The target is a DUF721 domain-containing protein from unclassified candidate division Zixibacteria.

Target sequence: MGYTKAPESLSSVLGNLLKKRGWERKIKEFQALANWPKIVGPKVAENSKPVRIEGQKLFVRVENSVWKNELVFMQKEIKEKLNKSVNGEVIKDIIFVN

Starting minibinder: MTLFEKLHAFGKEMASDTHEVLVNTLKALRKAHSGSPAKVARYNRLIKEANRTYESFSSRLRKAKTDDDLFPIHADLVNYLAALMAAGLER

Every structure and binding outcome here was predicted by computation, and none was measured.

## Mutant 1: L22K+F71L

The binder's L22, in helix 1, rested against the target's L10, while F71, in helix 3, covered the target's L33 and A34. With L22K+F71L applied, predicted binding was maintained, and the starting design remained the running best. K22 only grazed L10, and L71 kept just the contact with A34. Neither original side chain seemed indispensable here, perhaps because leucine preserved a nonpolar surface at position 71.

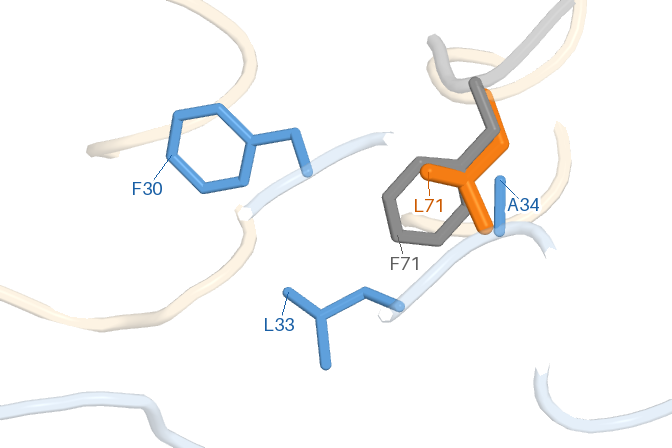
F71L near the target's F30, L33 and A34, with the old side chain in gray, the new one in orange and target residues in blue. Dashes in these pictures mark polar contacts in a single prediction; the text follows the consensus of the predictions, so the two can differ.

## Mutant 2: L29K

L29, farther along binder helix 1, lay against the target's P7. With L29K, the binder was predicted to grip the target worse, and the edit was dropped. The lysine still reached P7, so no lost contact explained the decline. A flexible, charged side chain may simply be a poorer partner for proline's nonpolar ring.

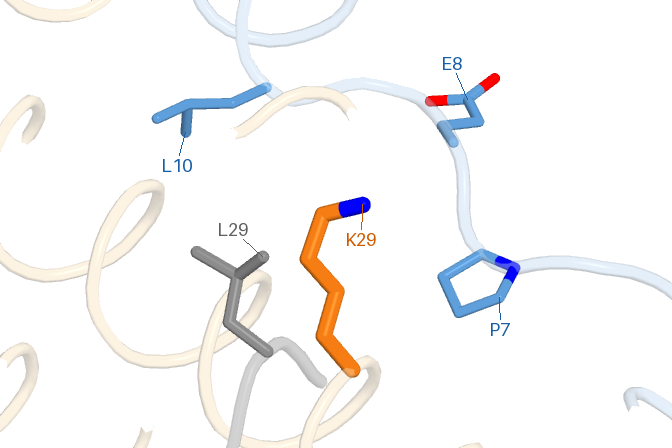
L29K beside the target's P7, E8 and L10.

## Mutant 3: M14S+E90A

M14 in binder helix 1 nestled against the target's W23 and I27. E90, in the binder's tail, touched the target's S9 and hydrogen-bonded to the backbone of its L10. For M14S+E90A, predicted binding was far lower, and the pair was discarded. The binder could no longer be placed reliably on the target. Small, polar serine probably left a hydrophobic gap, but alanine also gave up a hydrogen-bonding side chain, so the blame could not be divided.

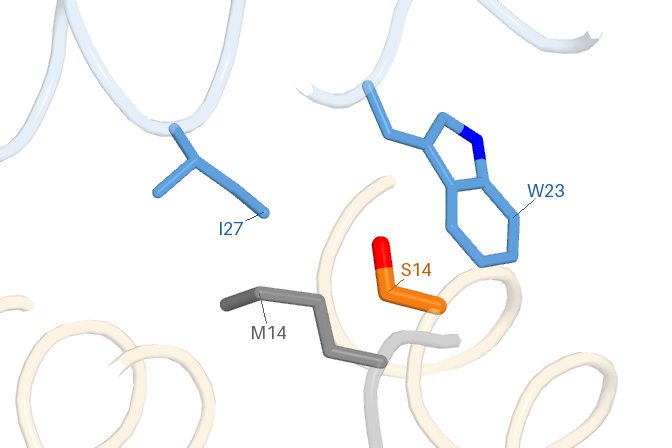
M14S with the target's W23 and I27.

## Mutant 4: F71K

This edit returned to the binder's F71, the ring over the target's L33 and A34. Once F71K was introduced, the predicted interaction weakened sharply, leaving the running best unchanged. No dependable binding arrangement emerged. Since leucine had been tolerated here in mutant 1, the likely trouble was placing a charge against a nonpolar patch.

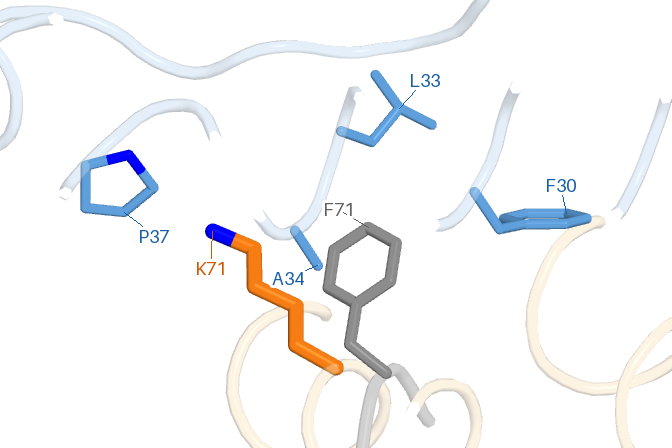
F71K among the target's F30, L33, A34 and P37.

## Mutant 5: A28P+F71K

The binder's A28, in helix 1, only brushed the target's P7, and F71 again started out against the target's L33 and A34. The A28P+F71K mutant was predicted to bind far less avidly than the running best and was set aside. Its position on the target was uncertain too. Proline tends to disrupt helices, but F71K had done comparable damage alone, so this said little about A28P.

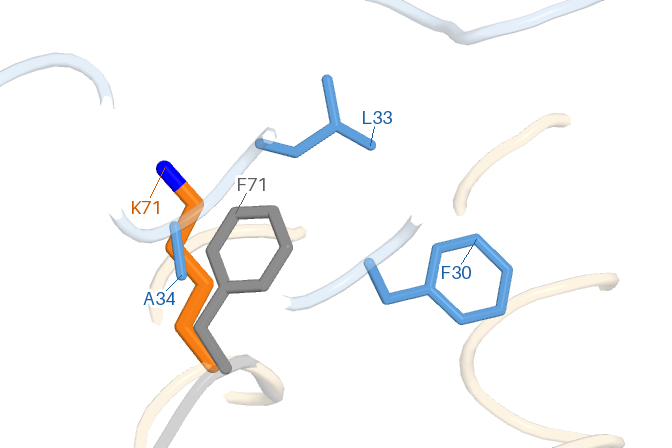
F71K near the target's F30, L33 and A34, with the mutant laid onto the earlier design's pose.

## Mutant 6: H33F+G88N

Neither H33 in binder helix 1 nor G88 in the binder's tail made a consistent contact with the target. With H33F+G88N applied, predicted binding was enhanced, and this became the running best.

The new residues made no lasting contact either, but the binder's N-terminal end engaged more closely. Its L3 touched the target's P50 and formed a backbone-to-backbone hydrogen bond with the target's V51, while its K6 hydrogen-bonded to the backbone of the target's I53. The effect was presumably indirect, perhaps through the binder's own fold, and neither edit could be credited alone.

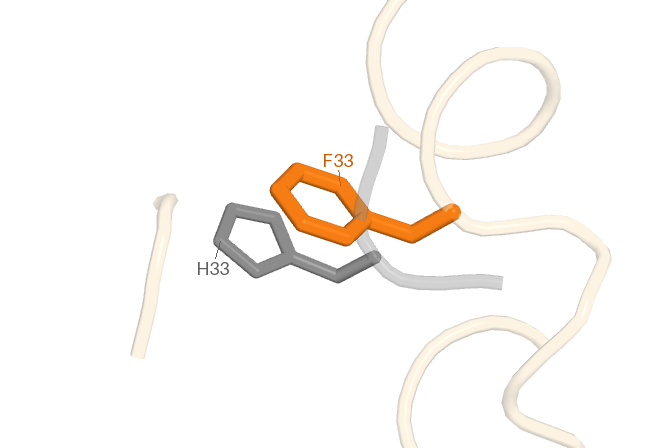
H33F, with no target residue close enough to be drawn.

## Mutant 7: A28Q+F71L

In the new running best, the binder's A28 sat against the target's P7, and F71 still met the target's L33 and A34. With A28Q+F71L, the modelled grip was far worse, and neither edit was kept.

Q28 only skimmed P7, and L71 scarcely reached the target's Q31 and A34. The recently gained binder contacts at L3 and K6 vanished, although V21 and M85 picked up others. F71L's earlier tolerance cast suspicion on the longer, polar glutamine, but both the background and the accompanying edit had changed.

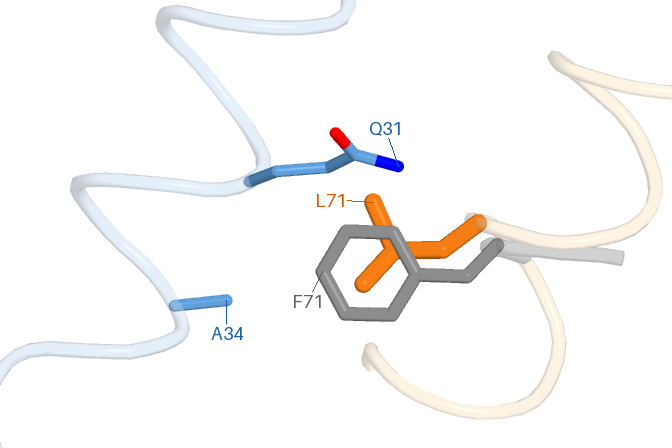
F71L near the target's Q31 and A34, with the old binder laid onto the new pose.

## Mutant 8: V21A

V21, midway along binder helix 1, fitted against the target's V13 and L14. For V21A, computed binding was much lower, so the running best stood. Alanine made only glancing contact with the target's V13, L14 and L17. The binder's L3 and K6 also traded their recent contacts for others. Removing two methyl groups plausibly loosened the hydrophobic fit in this background.

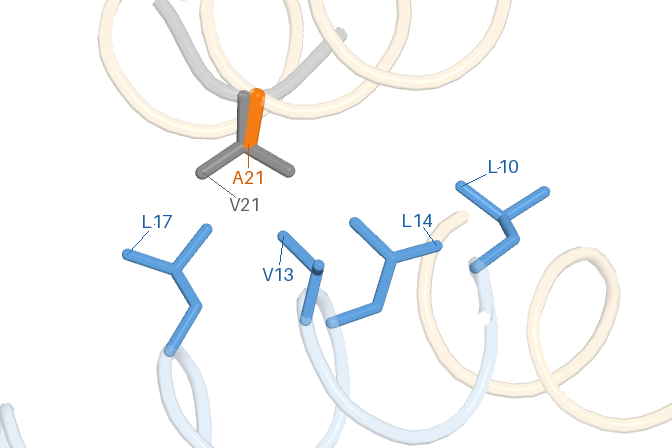
V21A facing the target's L10, V13, L14 and L17.

## Mutant 9: L84F

L84 in binder helix 3 leaned on the target's L10 and L14. Once L84F was introduced, the predicted interaction weakened greatly, and the edit was dropped. Phenylalanine touched the same leucines, but the binder shifted. Its V21 and F71 gained contacts, while L3 and K6 lost those acquired in mutant 6. The ring was probably too bulky for this spot.

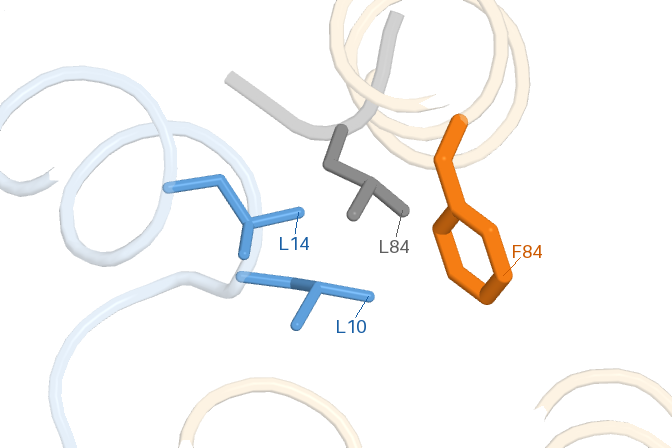
L84F against the target's L10 and L14, with the old binder laid onto the new pose.

## Mutant 10: V21A+P72A

The binder's V21 contacted the target's V13 and L14, whereas P72, in binder helix 3, had no regular partner on the target. The V21A+P72A mutant was expected to bind more avidly than the running best, and both edits were carried forward.

A21 only grazed the target's L10, V13 and L14, and A72 made no persistent contact. The L3 and K6 contacts from mutant 6 disappeared, leaving the binder's K6 near the target's similarly charged R52, so the contacts did not explain the gain. Because V21A alone had fared badly, P72A made the difference in this pairing. Replacing proline may have regularized helix 3, which carries much of the interface, though P72A was never tried alone.

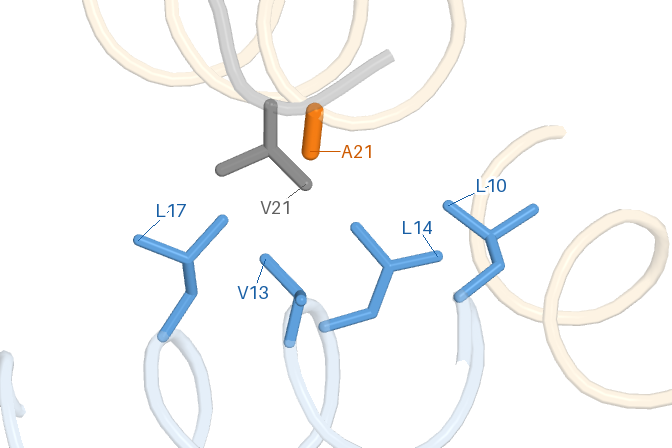
V21A alongside the target's L10, V13, L14 and L17.

## Mutant 11: D67E

D67, early in binder helix 3, formed a salt bridge with the target's K49. With D67E applied, predicted binding was maintained, and the running best stayed. Glutamate preserved the bridge, suggesting that either acid could reach this flexible lysine. The binder's K6 no longer sat close to the target's R52, but that brought no clear benefit.

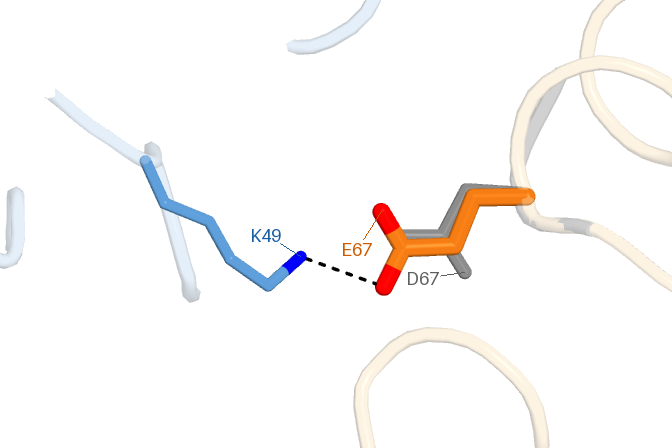
D67E next to the target's K49.

## Mutant 12: K6Q

The binder's K6, early in helix 1, held its positive charge near the target's R52. With K6Q, the binder was predicted to grip the target better, making this the running best.

Glutamine settled against the target's F30, R52 and I53 and hydrogen-bonded to the I53 backbone. The binder's L3 also regained its contact with the target's P50 and its backbone bond to V51. A neutral amide likely suited this strand because it could donate a hydrogen bond without repelling the arginine.

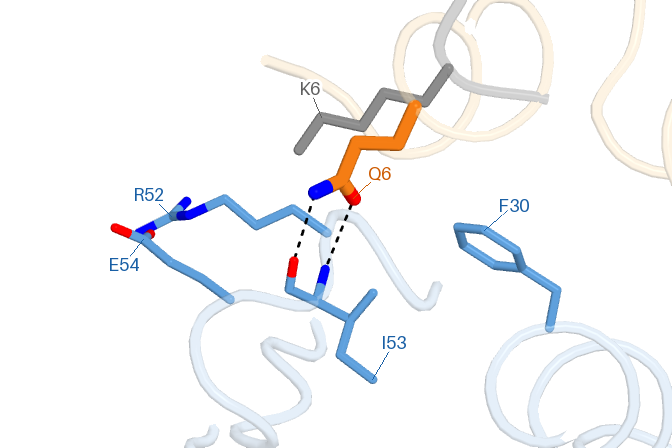
K6Q among the target's F30, R52, I53 and E54.

## Mutant 13: L29W+V78Y

The binder's L29 touched the target's P7, and V78, in helix 3, touched the target's I27. For L29W+V78Y, predicted binding was steady, and the pair was not adopted.

Both aromatics kept those partners, and W29 added a hydrogen bond to the backbone of the target's E8. Elsewhere in the binder, A32 and E90 gained contacts while Q6 and L89 each lost one, possibly cancelling any benefit. Set beside L29K, this suggested that position 29 tolerated bulk better than charge.

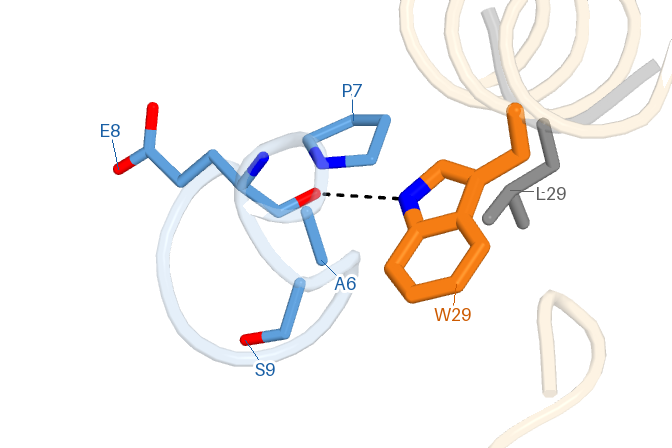
L29W beside the target's A6, P7, E8 and S9.

## Mutant 14: D17E+L89F

D17 in binder helix 1 touched the target's L17 and W23 and formed a salt bridge with its R21. L89, in the binder's tail, met the target's L10. Once D17E+L89F was introduced, the predicted interaction persisted essentially unaltered, and the running best stood. E17 lost L17 but retained W23 and the bridge, while F89 stayed on L10. Preserving the charge at one site and the nonpolar character at the other was apparently enough.

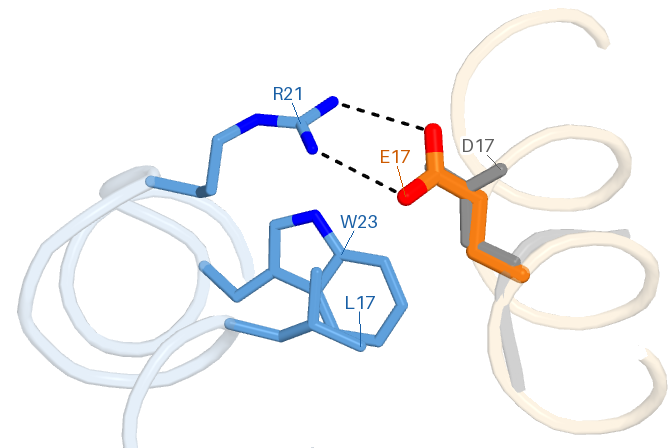
D17E with the target's L17, R21 and W23.

## Mutant 15: D67Y

The binder's D67 was still paired with the target's K49. The D67Y mutant was predicted to bind less avidly than the running best and was discarded. Tyrosine only brushed the target's K49 and P50, and the salt bridge was gone, alongside small contact changes at the binder's L3 and Q6. Given that glutamate had been tolerated, losing the negative charge was the likeliest cause.

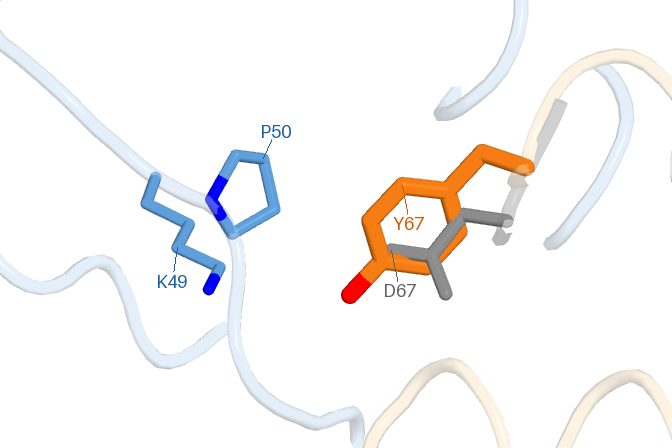
D67Y near the target's K49 and P50.

## Mutant 16: T2S+T25F

T2, at the binder's N-terminus, skimmed the target's V51 and R52, while T25 in helix 1 rested on the target's L10. With T2S+T25F applied, modelled binding was maintained, and neither edit was kept.

S2 grazed only V51, and F25 reached the target's S9 as well as L10. The binder's E13 gained a salt bridge with the target's K26, and its M85 touched the target's S11. There seemed to be room for a ring at position 25, but the added contacts yielded no net advantage.

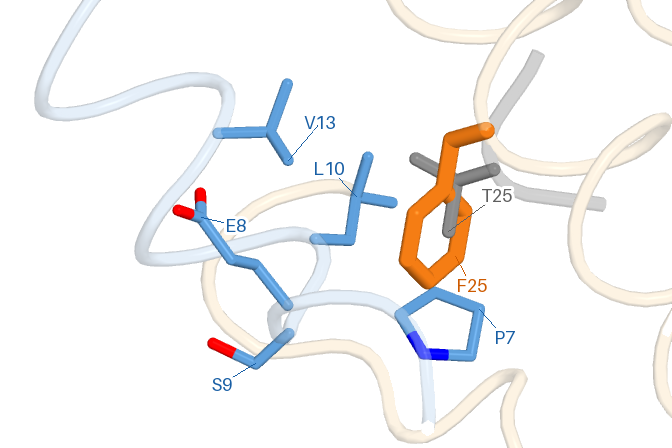
T25F beside the target's P7, E8, S9, L10 and V13.

## Mutant 17: E13D+L81F

E13 in binder helix 1 formed a salt bridge with the target's R21, and both touched and hydrogen-bonded to its W23. L81 in binder helix 3 contacted the target's L14, L18 and W23. With E13D+L81F, the predicted grip was about the same, leaving the running best in place.

The shorter D13 lost both polar interactions and scarcely reached W23. F81 kept all three partners, while several contacts elsewhere rearranged. Either the larger ring compensated, or E13's bonds mattered little with the binder's D17 also available to pair with R21.

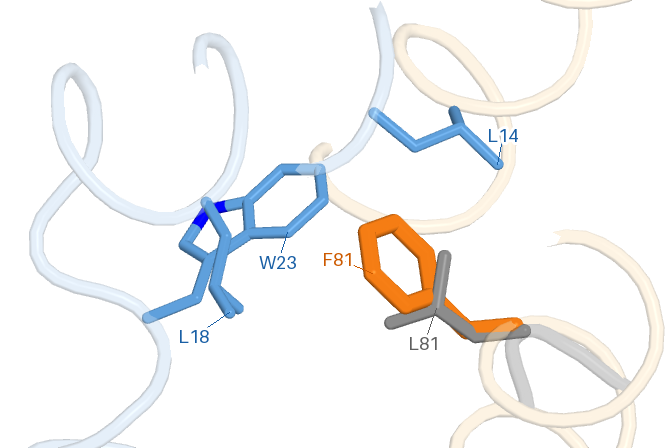
L81F against the target's L14, L18 and W23.

## Mutant 18: L22H+A28V

In binder helix 1, L22 lay against the target's L10 and A28 against its P7. For L22H+A28V, predicted binding was steady, and the pair was not retained. Both replacements kept those contacts. Position 22 had now accepted two polar residues in paired edits, suggesting a forgiving site, and compact, nonpolar valine appeared to fit beside the proline.

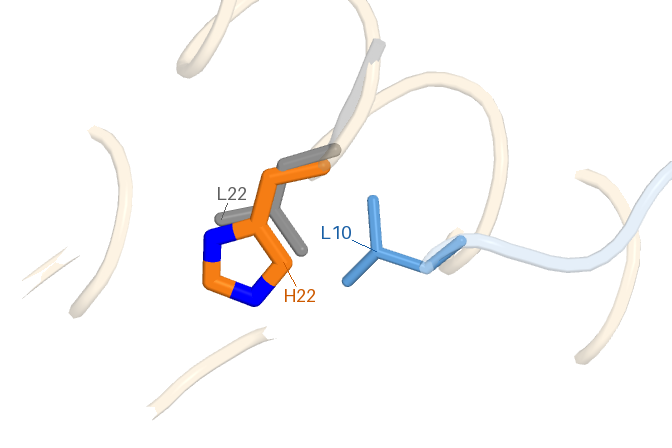
L22H next to the target's L10.

## What the predictions favor

The overall best was mutant 12, carrying K6Q+V21A+H33F+P72A+G88N. It was predicted to bind far better than the starting design, with a confidently modelled interface.

Final sequence: MTLFEQLHAFGKEMASDTHEALVNTLKALRKAFSGSPAKVARYNRLIKEANRTYESFSSRLRKAKTDDDLFAIHADLVNYLAALMAANLER

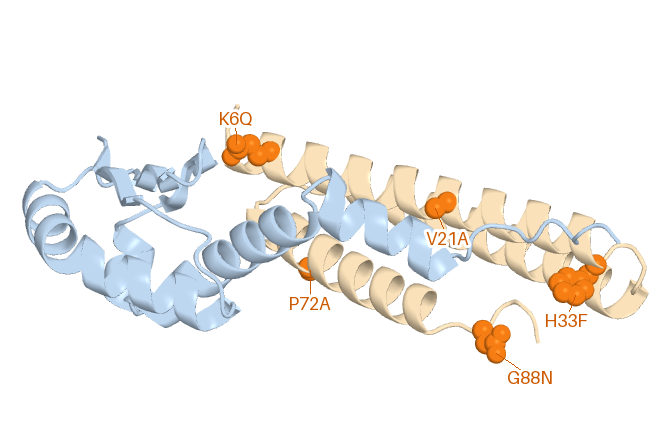
The final complex, with the target in pale blue, the binder in pale orange and side chains that differ from the start as orange spheres.

The predictions favored a broad nonpolar face against the target's helices. The binder's L7, F10, M14, F71, H74 and V78 covered the region from the target's W23 to A34, although L7, F10 and H74 were never varied. The binder's L81, L84, M85 and L89 covered the target's L10, L14 and L18. Size tolerance was local: in paired edits, binder positions 25, 29, 78, 81 and 89 accepted aromatics, whereas 84 preferred leucine to phenylalanine.

Around that face, the models favored acids at binder positions 17 and 67, opposite the target's R21 and K49. Along the target's strand, they favored neutral glutamine at binder position 6, with L3 forming a backbone hydrogen bond nearby. Positions without direct contact mattered too, as the H33F+G88N pair and the removal of P72 suggested.

The binder changes to avoid were lysine at 29 or 71, a ring at 84, loss of the acid at 67, and alanine at 21 without P72A. M14S+E90A and A28Q+F71L were also strongly disfavored, though only as pairs.